# Antibody Fv design against a bacterial DUF4160 domain-containing protein

Target, the DUF4160 domain-containing protein: MPTVFRHLGFRFFFYANEGTPREPVHIHVDSAEGEAKFWMQPVIHVAYNDGYSARTLRQLHEIVEANRNRIERAWYDFFGN

Starting Fv, with heavy chain (HC) and light chain (LC) each numbered sequentially: VH: QVQLVQSGAEVKKPGSSVKVSCKASGGIHAFDTYSWVRQAPGQGLEWMGWILFYVDFANYAQKFQGRVIITADESSNTAYMELNSLKSEDTAVYYCAKKDVIASKSPSSPHGGSRLIWGQGTMVTVSS VL: DIVLTQTPLSLPVSLGDQASISCRSSQSLLDDEGDNALHWYLQKPGQSPKLLIYKASNRESGVPDRFSGSGSGTDFTLKISRVEAEDLGVYFCSQQLHLGTLTFGAGTKLELK

Predicted complex (target, then binder):
């Protein structure tokens, strides 16, 4: 499970096996509070949430937006185009 | 419990437009998606598109691209679907449906993150 | 696009019969969380659809245990162990595995012989 980056106690990562067939580009985030998944396309939005409050989800959405290019480059580097 | 309450039935002439509302009476999570689905008499369900309230972003089925506009007003917890250039084949019941994306995987909570909550439907009749 | 194919499209029964309805997906509905994004609904005349089974095999609250769902990946089955009059109507499967597109089977009409 490659970690893409860490920020403020959150770990942003991919699973090595992203479904069958491979899922569209996304990022997982976990912490002591919970876990979530964000779709990166067509706009960044929550795929699912377990444990995060609405306030934390807004914070995570902002972090994912700020790191969009890093996440997408890491995805395509890891899984290929 | 969230309920979706839709606007009343409408009778329209060909070439006109209709705008259907869908209000979430129990509150709304900004991260949920709201879909519009129609059902012509005696036919199956046809997805039209969805909206995400948080960013006011809509995505449309290819068949409806250019004719449908889906919008939202987060302050009133209401989604809207407008269908333009109506034809007789647009006669259908129009449903809004909400996907609950806030879900818990804990053993004490049902995992309902992919189920839909449906409005009561709005009959739109297009006749000359 | 993911296509859902239901069989049969019409299922005439007598009350007390078992009923079995198939839904096949053009691609796997298994997500990276290990869940199948396949759901079953019952629609009675003049009503909106009502959820019966979510994530292939989980009964929604208030759904009788005579309803069961099974399958994984591309092949899914809804079974009714003993059909009652209140079970008559149109059953359809649905999926929303990925971004935005919600897909439905054509429906199976459960009706009296």
């Amino acid at each position: 499970m490659p970690t893409v980056f860490r920020h403020l106690g959150f770990r942003f990562f991919f699973y090595a096996n992203e479904g069958t067939p491979r899922e569209p580009v996304h990022i997982h985030v976990d912490s002591a509070e919970g876990e979530a998944k964000f779709w990166m396309q067509p706009v960044i939005h929550v795929a699912y949430n377990d444990g995060y409050s609405a306030r934390t989800l807004r914070q995570l959405h902002e972090i994912v937006e700020a790191n969009r290019n890093r996440i997408e480059r890491a995805w395509y580097d890891f899984f290929g185009n | 419990q969230v309920q979706l309450v839709q606007s009343g039935a409408e009778v329209k002439k060909p070439g006109s437009s209709v705008k259907v509302s869908c209000k979430a009476s129990g509150g709304i999570h900004a991260f949920d998606t709201y879909s519009w689905v129609r059902q012509a008499p005696g036919q199956g369900l046809e997805w039209m598109g969805w909206i995400l309230f948080y960013v006011d972003f809509a995505n449309y089925a290819q068949k409806f691209q250019g004719r449908v506009i889906i919008t939202a007003d987060e302050s009133s917890n209401t989604a809207y679907m407008e269908l333009n250039s109506l034809k007789s084949e647009d006669t259908a019941v129009y449903y809004c449906a909400k996907k609950d994306v806030i879900a818990s995987k804990s053993p004490s909570s049902p995992h309902g993150g992919s189920r839909l909550i449906w409005g009561q439907g709005t009959m739109v009749t297009v006749s000359s | 696009d993911i296509v859902l194919t239901q069989t049969p499209l019409s299922l005439p029964v007598s009350l007390g019969d078992q009923a079995s309805i198939s839904c096949r997906s053009s691609q796997s509905l298994l997500d990276d969380e290990g869940d199948n994004a396949l759901h079953w609904y019952l629609q009675k005349p003049g009503q909106s659809p009502k959820l019966l089974i979510y994530k292939a095999s989980n009964r929604e609250s208030g759904v009788p245990d005579r309803f069961s769902g099974s399958g994984s990946g591309t092949d899914f089955t809804l079974k009714i162990s003993r059909v009652e009059a209140e079970d008559l109507g149109v059953y359809f499967c649905s999926q929303q595995l990925h971004l935005g597109t919600l897909t439905f089977g054509a429906g199976t009409k459960l009706e009296l012989k």

All structures here are models, and every effect on binding is predicted from them rather than measured.

## CDR-H2 and the light-chain loops

Step 1. The binder with HC Y54T + LC S28I + LC L99E is predicted to be comparable to the starting design, which remains the parent sequence. HC T54 gives up the tyrosine's packing on target R58 and H61, while LC I28 settles against target T20. LC E99 hydrogen-bonds to target W39 but loses the leucine's contact with target P24, Q41 and P42. With a new hydrogen bond from HC K99 to the target A47 backbone, gains and losses may cancel.

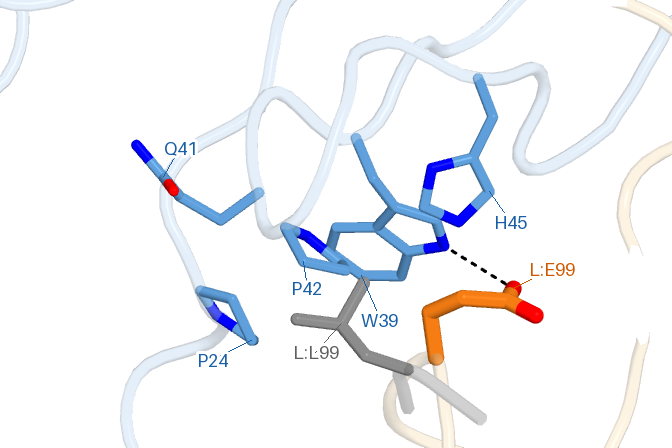
LC L99E near target P24, W39, Q41, P42 and H45, with the old side chain gray, the new one orange and target residues blue. Throughout, dashed lines are the polar contacts of just the one model drawn; the text follows the consensus of the predictions, so the two can differ.

Step 2. Predicted binding after HC L52Y is stronger, and this variant becomes the parent sequence. In CDR-H2, the leucine packs only on target H45. Tyrosine keeps that contact, reaches target H61, and hydrogen-bonds to both H61 and the target V46 backbone. A long ring with a polar tip seems well suited to spanning these histidines. HC K105 also gains a salt bridge with target D50.

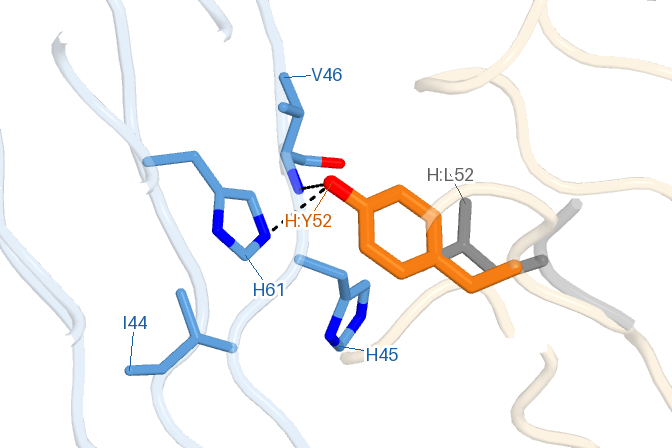
HC L52Y with target I44, H45, V46 and H61.

Step 3. The binder with HC Y52Q + HC I102S + LC E33F is expected to bind less avidly than the parent sequence and is dropped. HC Q52 holds target H45 and the V46 backbone but loses H61. In CDR-H3, the small HC S102 gives up packing on target A54 and L57. LC F33 still lies against target Y15 and Y48 but cannot hydrogen-bond to Y48. Any of these losses could contribute.

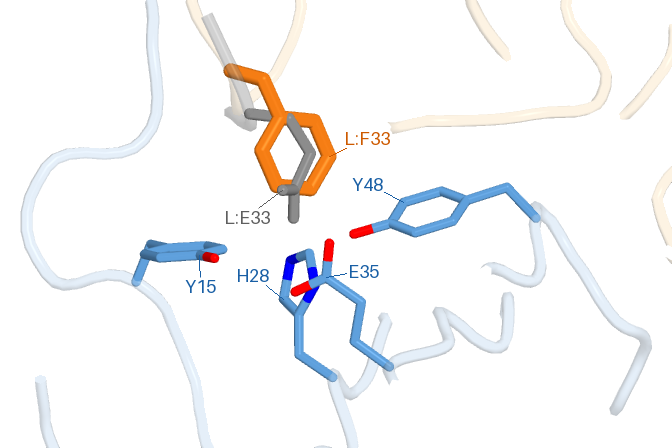
LC E33F with target Y15, H28, E35 and Y48.

Step 4. The computed outcome for HC Y52T, against the parent sequence, is a loss, so tyrosine stays. Threonine only grazes target H45, and the links to target H61 and the V46 backbone disappear. It has a hydroxyl too, but is probably too short to deliver it there.

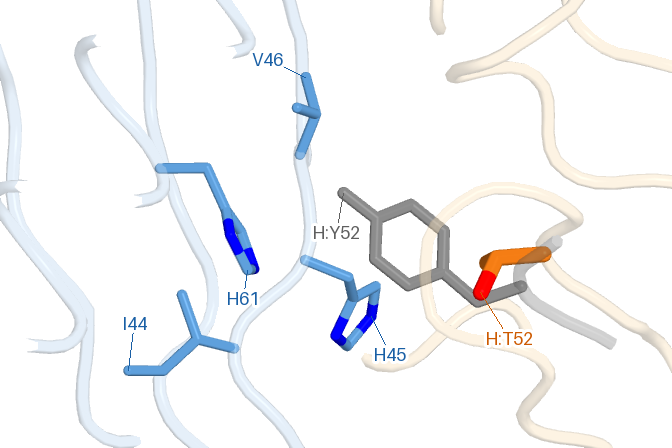
HC Y52T beside target I44, H45, V46 and H61.

Step 5. With HC Y52D, predicted binding goes down, and the parent sequence stands. Aspartate likewise hardly reaches target H45 and makes none of the tyrosine's hydrogen bonds. The HC K105 salt bridge to target D50 is also lost. A short carboxylate appears to be a poor stand-in for a ring between the histidines.

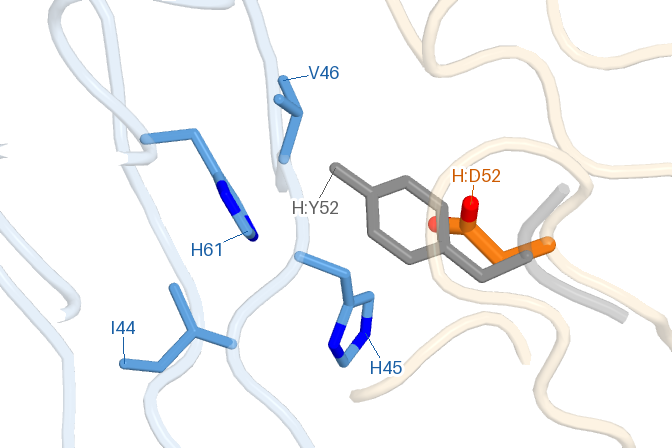
HC Y52D shown with target I44, H45, V46 and H61.

Step 6. The binder with HC Y54S + LC E33Y is predicted to be much weaker than the parent sequence and is set aside. The substitutions remove the ring lying on target R58 and H61 and the glutamate that hydrogen-bonds to target Y48. The model finds no reliable placement for this variant, so the new contacts, and each substitution's share of the loss, are unknown.

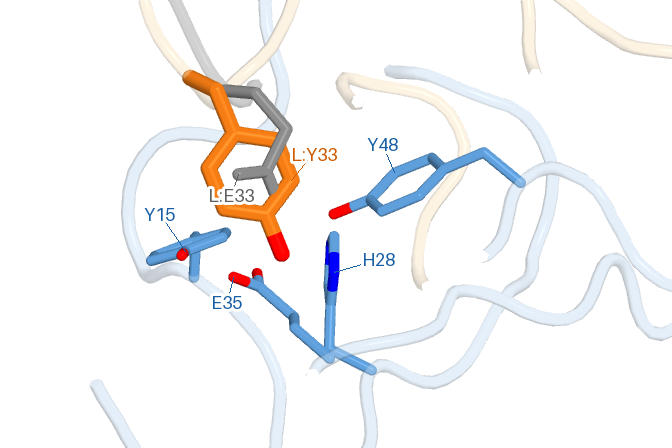
LC E33Y, laid onto the earlier design's pose, with target Y15, H28, E35 and Y48.

Step 7. Modelled binding after HC Y54D is weaker, so the parent sequence is kept. Aspartate forms a salt bridge with target R58, but the tyrosine's packing on R58 and target H61 goes, and HC Y52 stops packing on H61 as well. An exposed ion pair apparently does not repay the lost coverage of this helix.

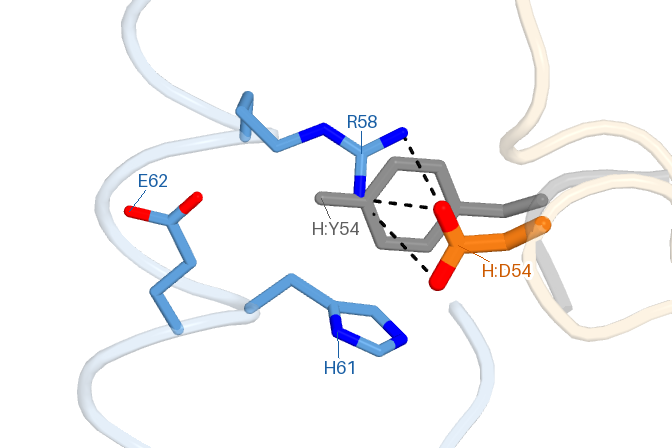
HC Y54D with target R58, H61 and E62.

Step 8. The binder with HC Y54R + LC L99F is expected to bind far less avidly than the parent sequence and is discarded. Arginine would bring a positive charge near target R58, and phenylalanine adds bulk where the CDR-L3 leucine meets target P24 and W39. Either might interfere, but the complex is too uncertain to show how.

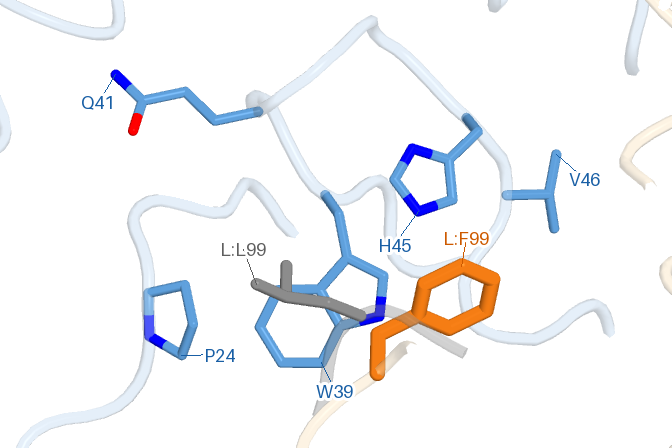
LC L99F with target P24, W39, Q41, H45 and V46.

Step 9. For HC Y52Q alone, the predicted outcome relative to the parent sequence is a loss, and tyrosine again stays. Glutamine retains the hydrogen bond to the target V46 backbone but does not pack on either histidine. HC V55 picks up target H61, while HC K105 loses its salt bridge to target D50. The backbone bond by itself seems insufficient.

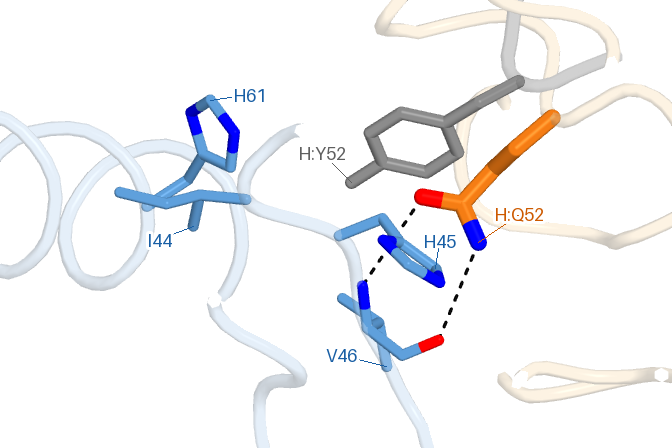
HC Y52Q next to target I44, H45, V46 and H61.

## CDR-H1 and the third loops

Step 10. With HC F31Y, predicted binding stays about level, and the parent sequence keeps phenylalanine. Both rings pack on target V46, L57, R58 and H61. The added hydroxyl bonds to the target R58 backbone without evident benefit, perhaps because it merely trades away a bond to water.

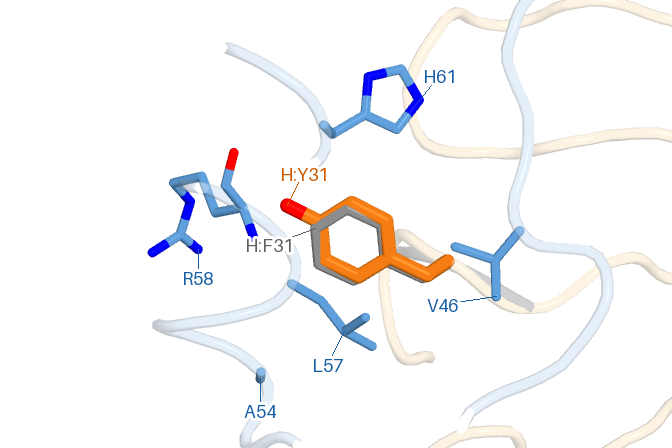
HC F31Y with target V46, A54, L57, R58 and H61.

Step 11. The binder with HC I102L + LC H98N + LC L99Q is predicted to be stronger than the parent sequence and replaces it. HC L102 shifts from target A54 and L57 to S53 and A54. LC N98 only brushes target P24, giving up the histidine's packing there and on target E23 and W39. LC Q99 preserves packing on P24 and W39 and adds a hydrogen bond to the target Q41 backbone. That bond is a plausible contributor, though no substitution is isolated.

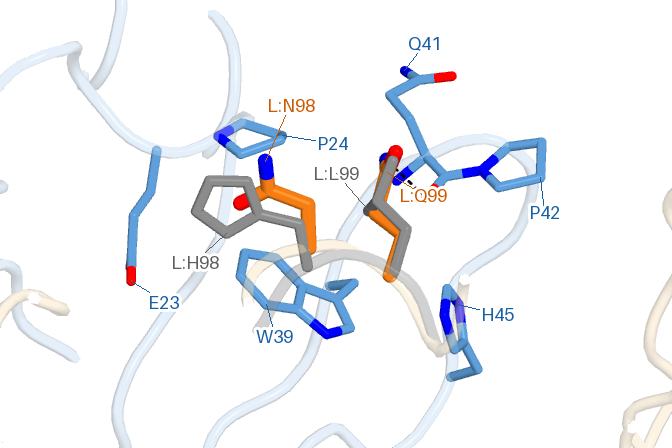
LC L99Q and LC H98N with target E23, P24, W39, Q41, P42 and H45.

## CDR-L1 and the heavy-chain loops facing the helix

Step 12. Predicted binding after HC Y54K + LC S28G + LC D32E is far weaker, leaving the parent sequence in place. LC S28 has little contact to lose, but LC D32 hydrogen-bonds to target H26 and H28 and forms a salt bridge with target K37, close to the acidic target E18 and E23. Lengthening it could upset that arrangement, and HC 54 loses its ring at the same time. No dependable pose emerges to separate these effects.

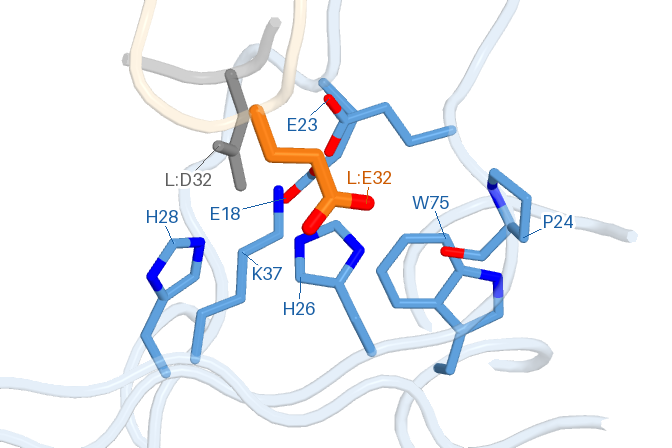
LC D32E, laid onto the earlier design's pose, with target E18, E23, P24, H26, H28, K37 and W75.

Step 13. The binder with HC F31Y + HC Y52T + HC V101W is expected to bind much less avidly than the parent sequence and is not kept. Earlier, HC F31Y alone is neutral and HC Y52T alone is unfavorable. Tryptophan may also crowd the spot where HC V101 packs on target V46 and bonds through its backbone to target N49, but the model cannot place the variant well enough to tell.

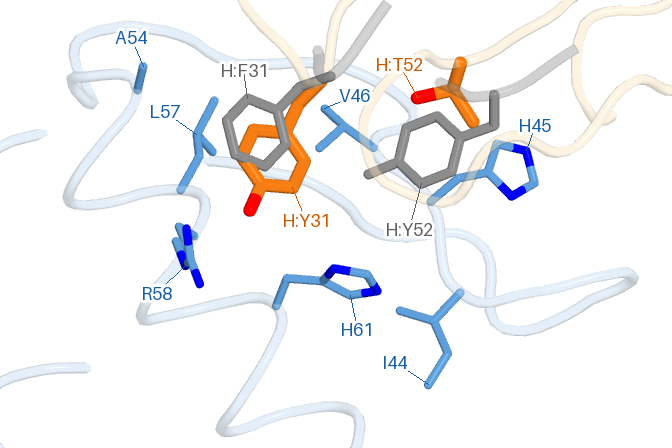
HC F31Y and HC Y52T with target I44, H45, V46, A54, L57, R58 and H61.

Step 14. The computed outcome for HC Y52F + HC F57W is a large loss against the parent sequence, which is retained. HC F52 lacks the hydroxyl that bonds to target H61, and HC W57 enlarges a ring resting on target P42 and V43. Aromatic character alone seems not to preserve this patch, though the uncertain pose leaves the cause open.

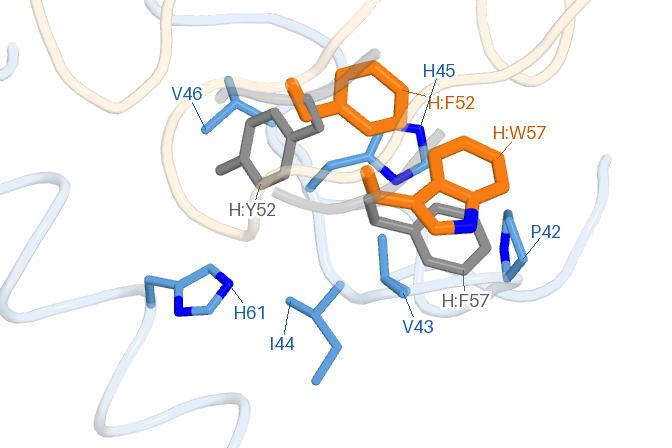
HC Y52F and HC F57W with target P42, V43, I44, H45, V46 and H61.

Step 15. With HC Y52T + HC K105I + LC D31R, predicted binding falls sharply, and the parent sequence stands. HC T52 loses target H45 and H61. HC I105 makes no lasting contact, where lysine only skims target D50. LC R31 packs on target E23 but sits near the like-charged target K37. LC E33 also trades its hydrogen bond to target Y48 for a salt bridge with K37, close to E23. The other substitutions may compound the cost of losing tyrosine.

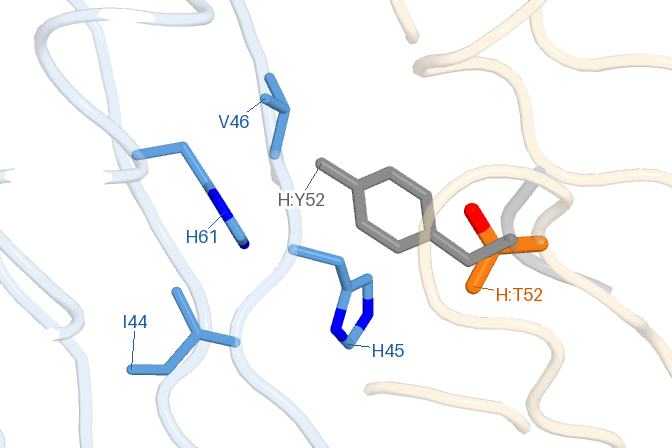
HC Y52T among target I44, H45, V46 and H61.

Step 16. The binder with HC V55K + LC E33R is predicted to be stronger than the parent sequence and takes its place. HC K55 keeps the valine's packing on target V43, adds H61, and forms a salt bridge with target E65. LC R33 stays on target Y48 and pairs with target D50, replacing a glutamate that sits near the like-charged target E35. It gives up packing on target Y15 and H28 and the Y48 hydrogen bond. Better charge matching probably outweighs these losses, though the credit cannot be divided.

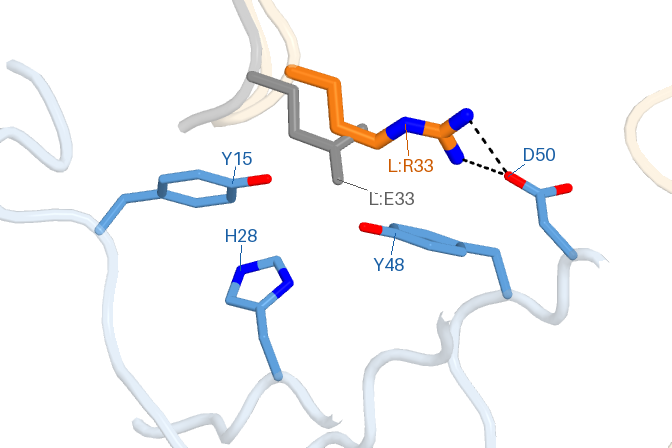
LC E33R with target Y15, H28, Y48 and D50.

Step 17. Modelled binding after HC Y54K alone is far weaker, so tyrosine is retained. In the parent sequence it packs on target R58 and H61 and hydrogen-bonds to target E62. Lysine keeps only H61, and HC I28, W50 and Y52 lose packing on target A54, P42 and H61, respectively. The ring may help seat its neighbors, and a positive charge near R58 may add to the cost.

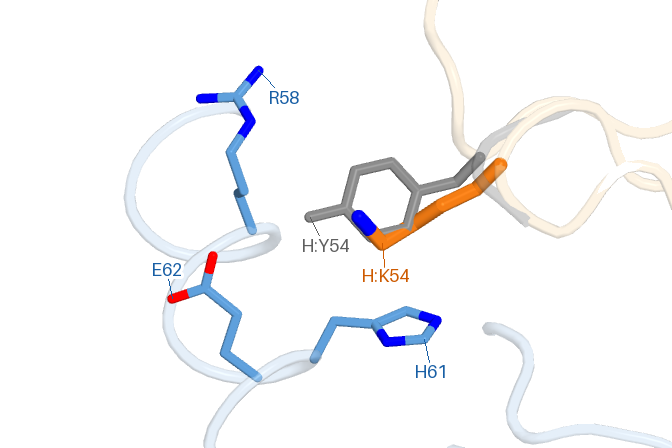
HC Y54K beside target R58, H61 and E62.

Step 18. The binder with HC V101I + HC A103G is expected to bind about as avidly as the parent sequence, which stays. HC I101 reproduces the valine's packing on target V46 and backbone hydrogen bond to target N49, and HC 103 has no persistent contact either way. HC L102 gains packing on target L57, with little apparent effect.

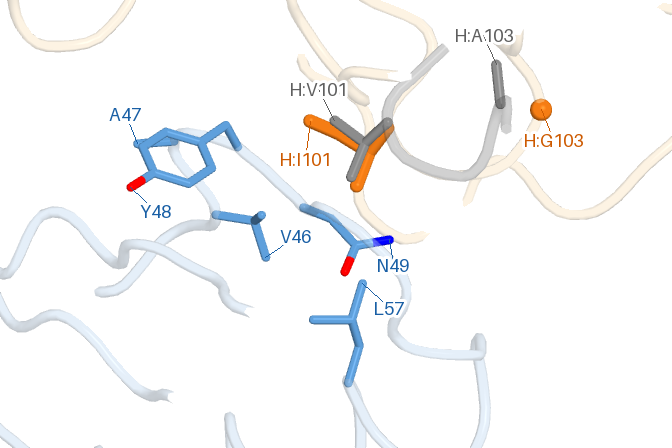
HC V101I and HC A103G with target V46, A47, Y48, N49 and L57.

## The assembled interface

The best design comes from step 16 and carries HC L52Y + HC V55K + HC I102L + LC E33R + LC H98N + LC L99Q. It is predicted to bind far better than the starting design, and its interface is modelled with confidence.

Final sequence: VH: QVQLVQSGAEVKKPGSSVKVSCKASGGIHAFDTYSWVRQAPGQGLEWMGWIYFYKDFANYAQKFQGRVIITADESSNTAYMELNSLKSEDTAVYYCAKKDVLASKSPSSPHGGSRLIWGQGTMVTVSS VL: DIVLTQTPLSLPVSLGDQASISCRSSQSLLDDRGDNALHWYLQKPGQSPKLLIYKASNRESGVPDRFSGSGSGTDFTLKISRVEAEDLGVYFCSQQLNQGTLTFGAGTKLELK

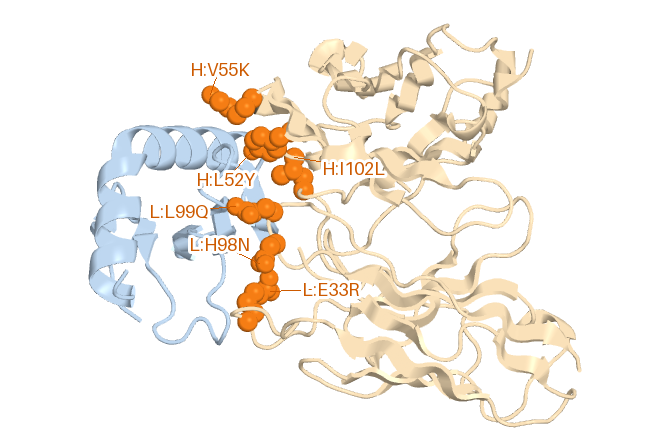
The whole final complex, with the target pale blue, the binder pale orange and side chains that differ from the start as orange spheres.

The predictions favor aromatic coverage of the target's H45–V46 strand and the helix bearing R58 and H61. Tyrosine at HC 52, spanning H45 and H61, is the best-supported choice. Tyrosine is also preferred at HC 54, against R58, H61 and E62, although threonine is tolerated in one early combination. HC 31 accepts phenylalanine or tyrosine. HC F57 covers target P42 and V43, and valine or isoleucine at HC 101 meets target V46.

Around this core, the models favor polar residues with specific partners: HC K55 for target E65, LC R33 for target D50, and LC Q99 for the target Q41 backbone. Each is supported only in combination. LC D32 is worth preserving for its links to target H26, H28 and K37, though it is never varied alone.

The predictions argue against short or flexible replacements at HC 52 and against charged residues at HC 54, even one that pairs with target R58. Larger rings at HC 57, HC 101 and LC 99 also call for caution, since they appear only in combinations predicted to bind much more weakly.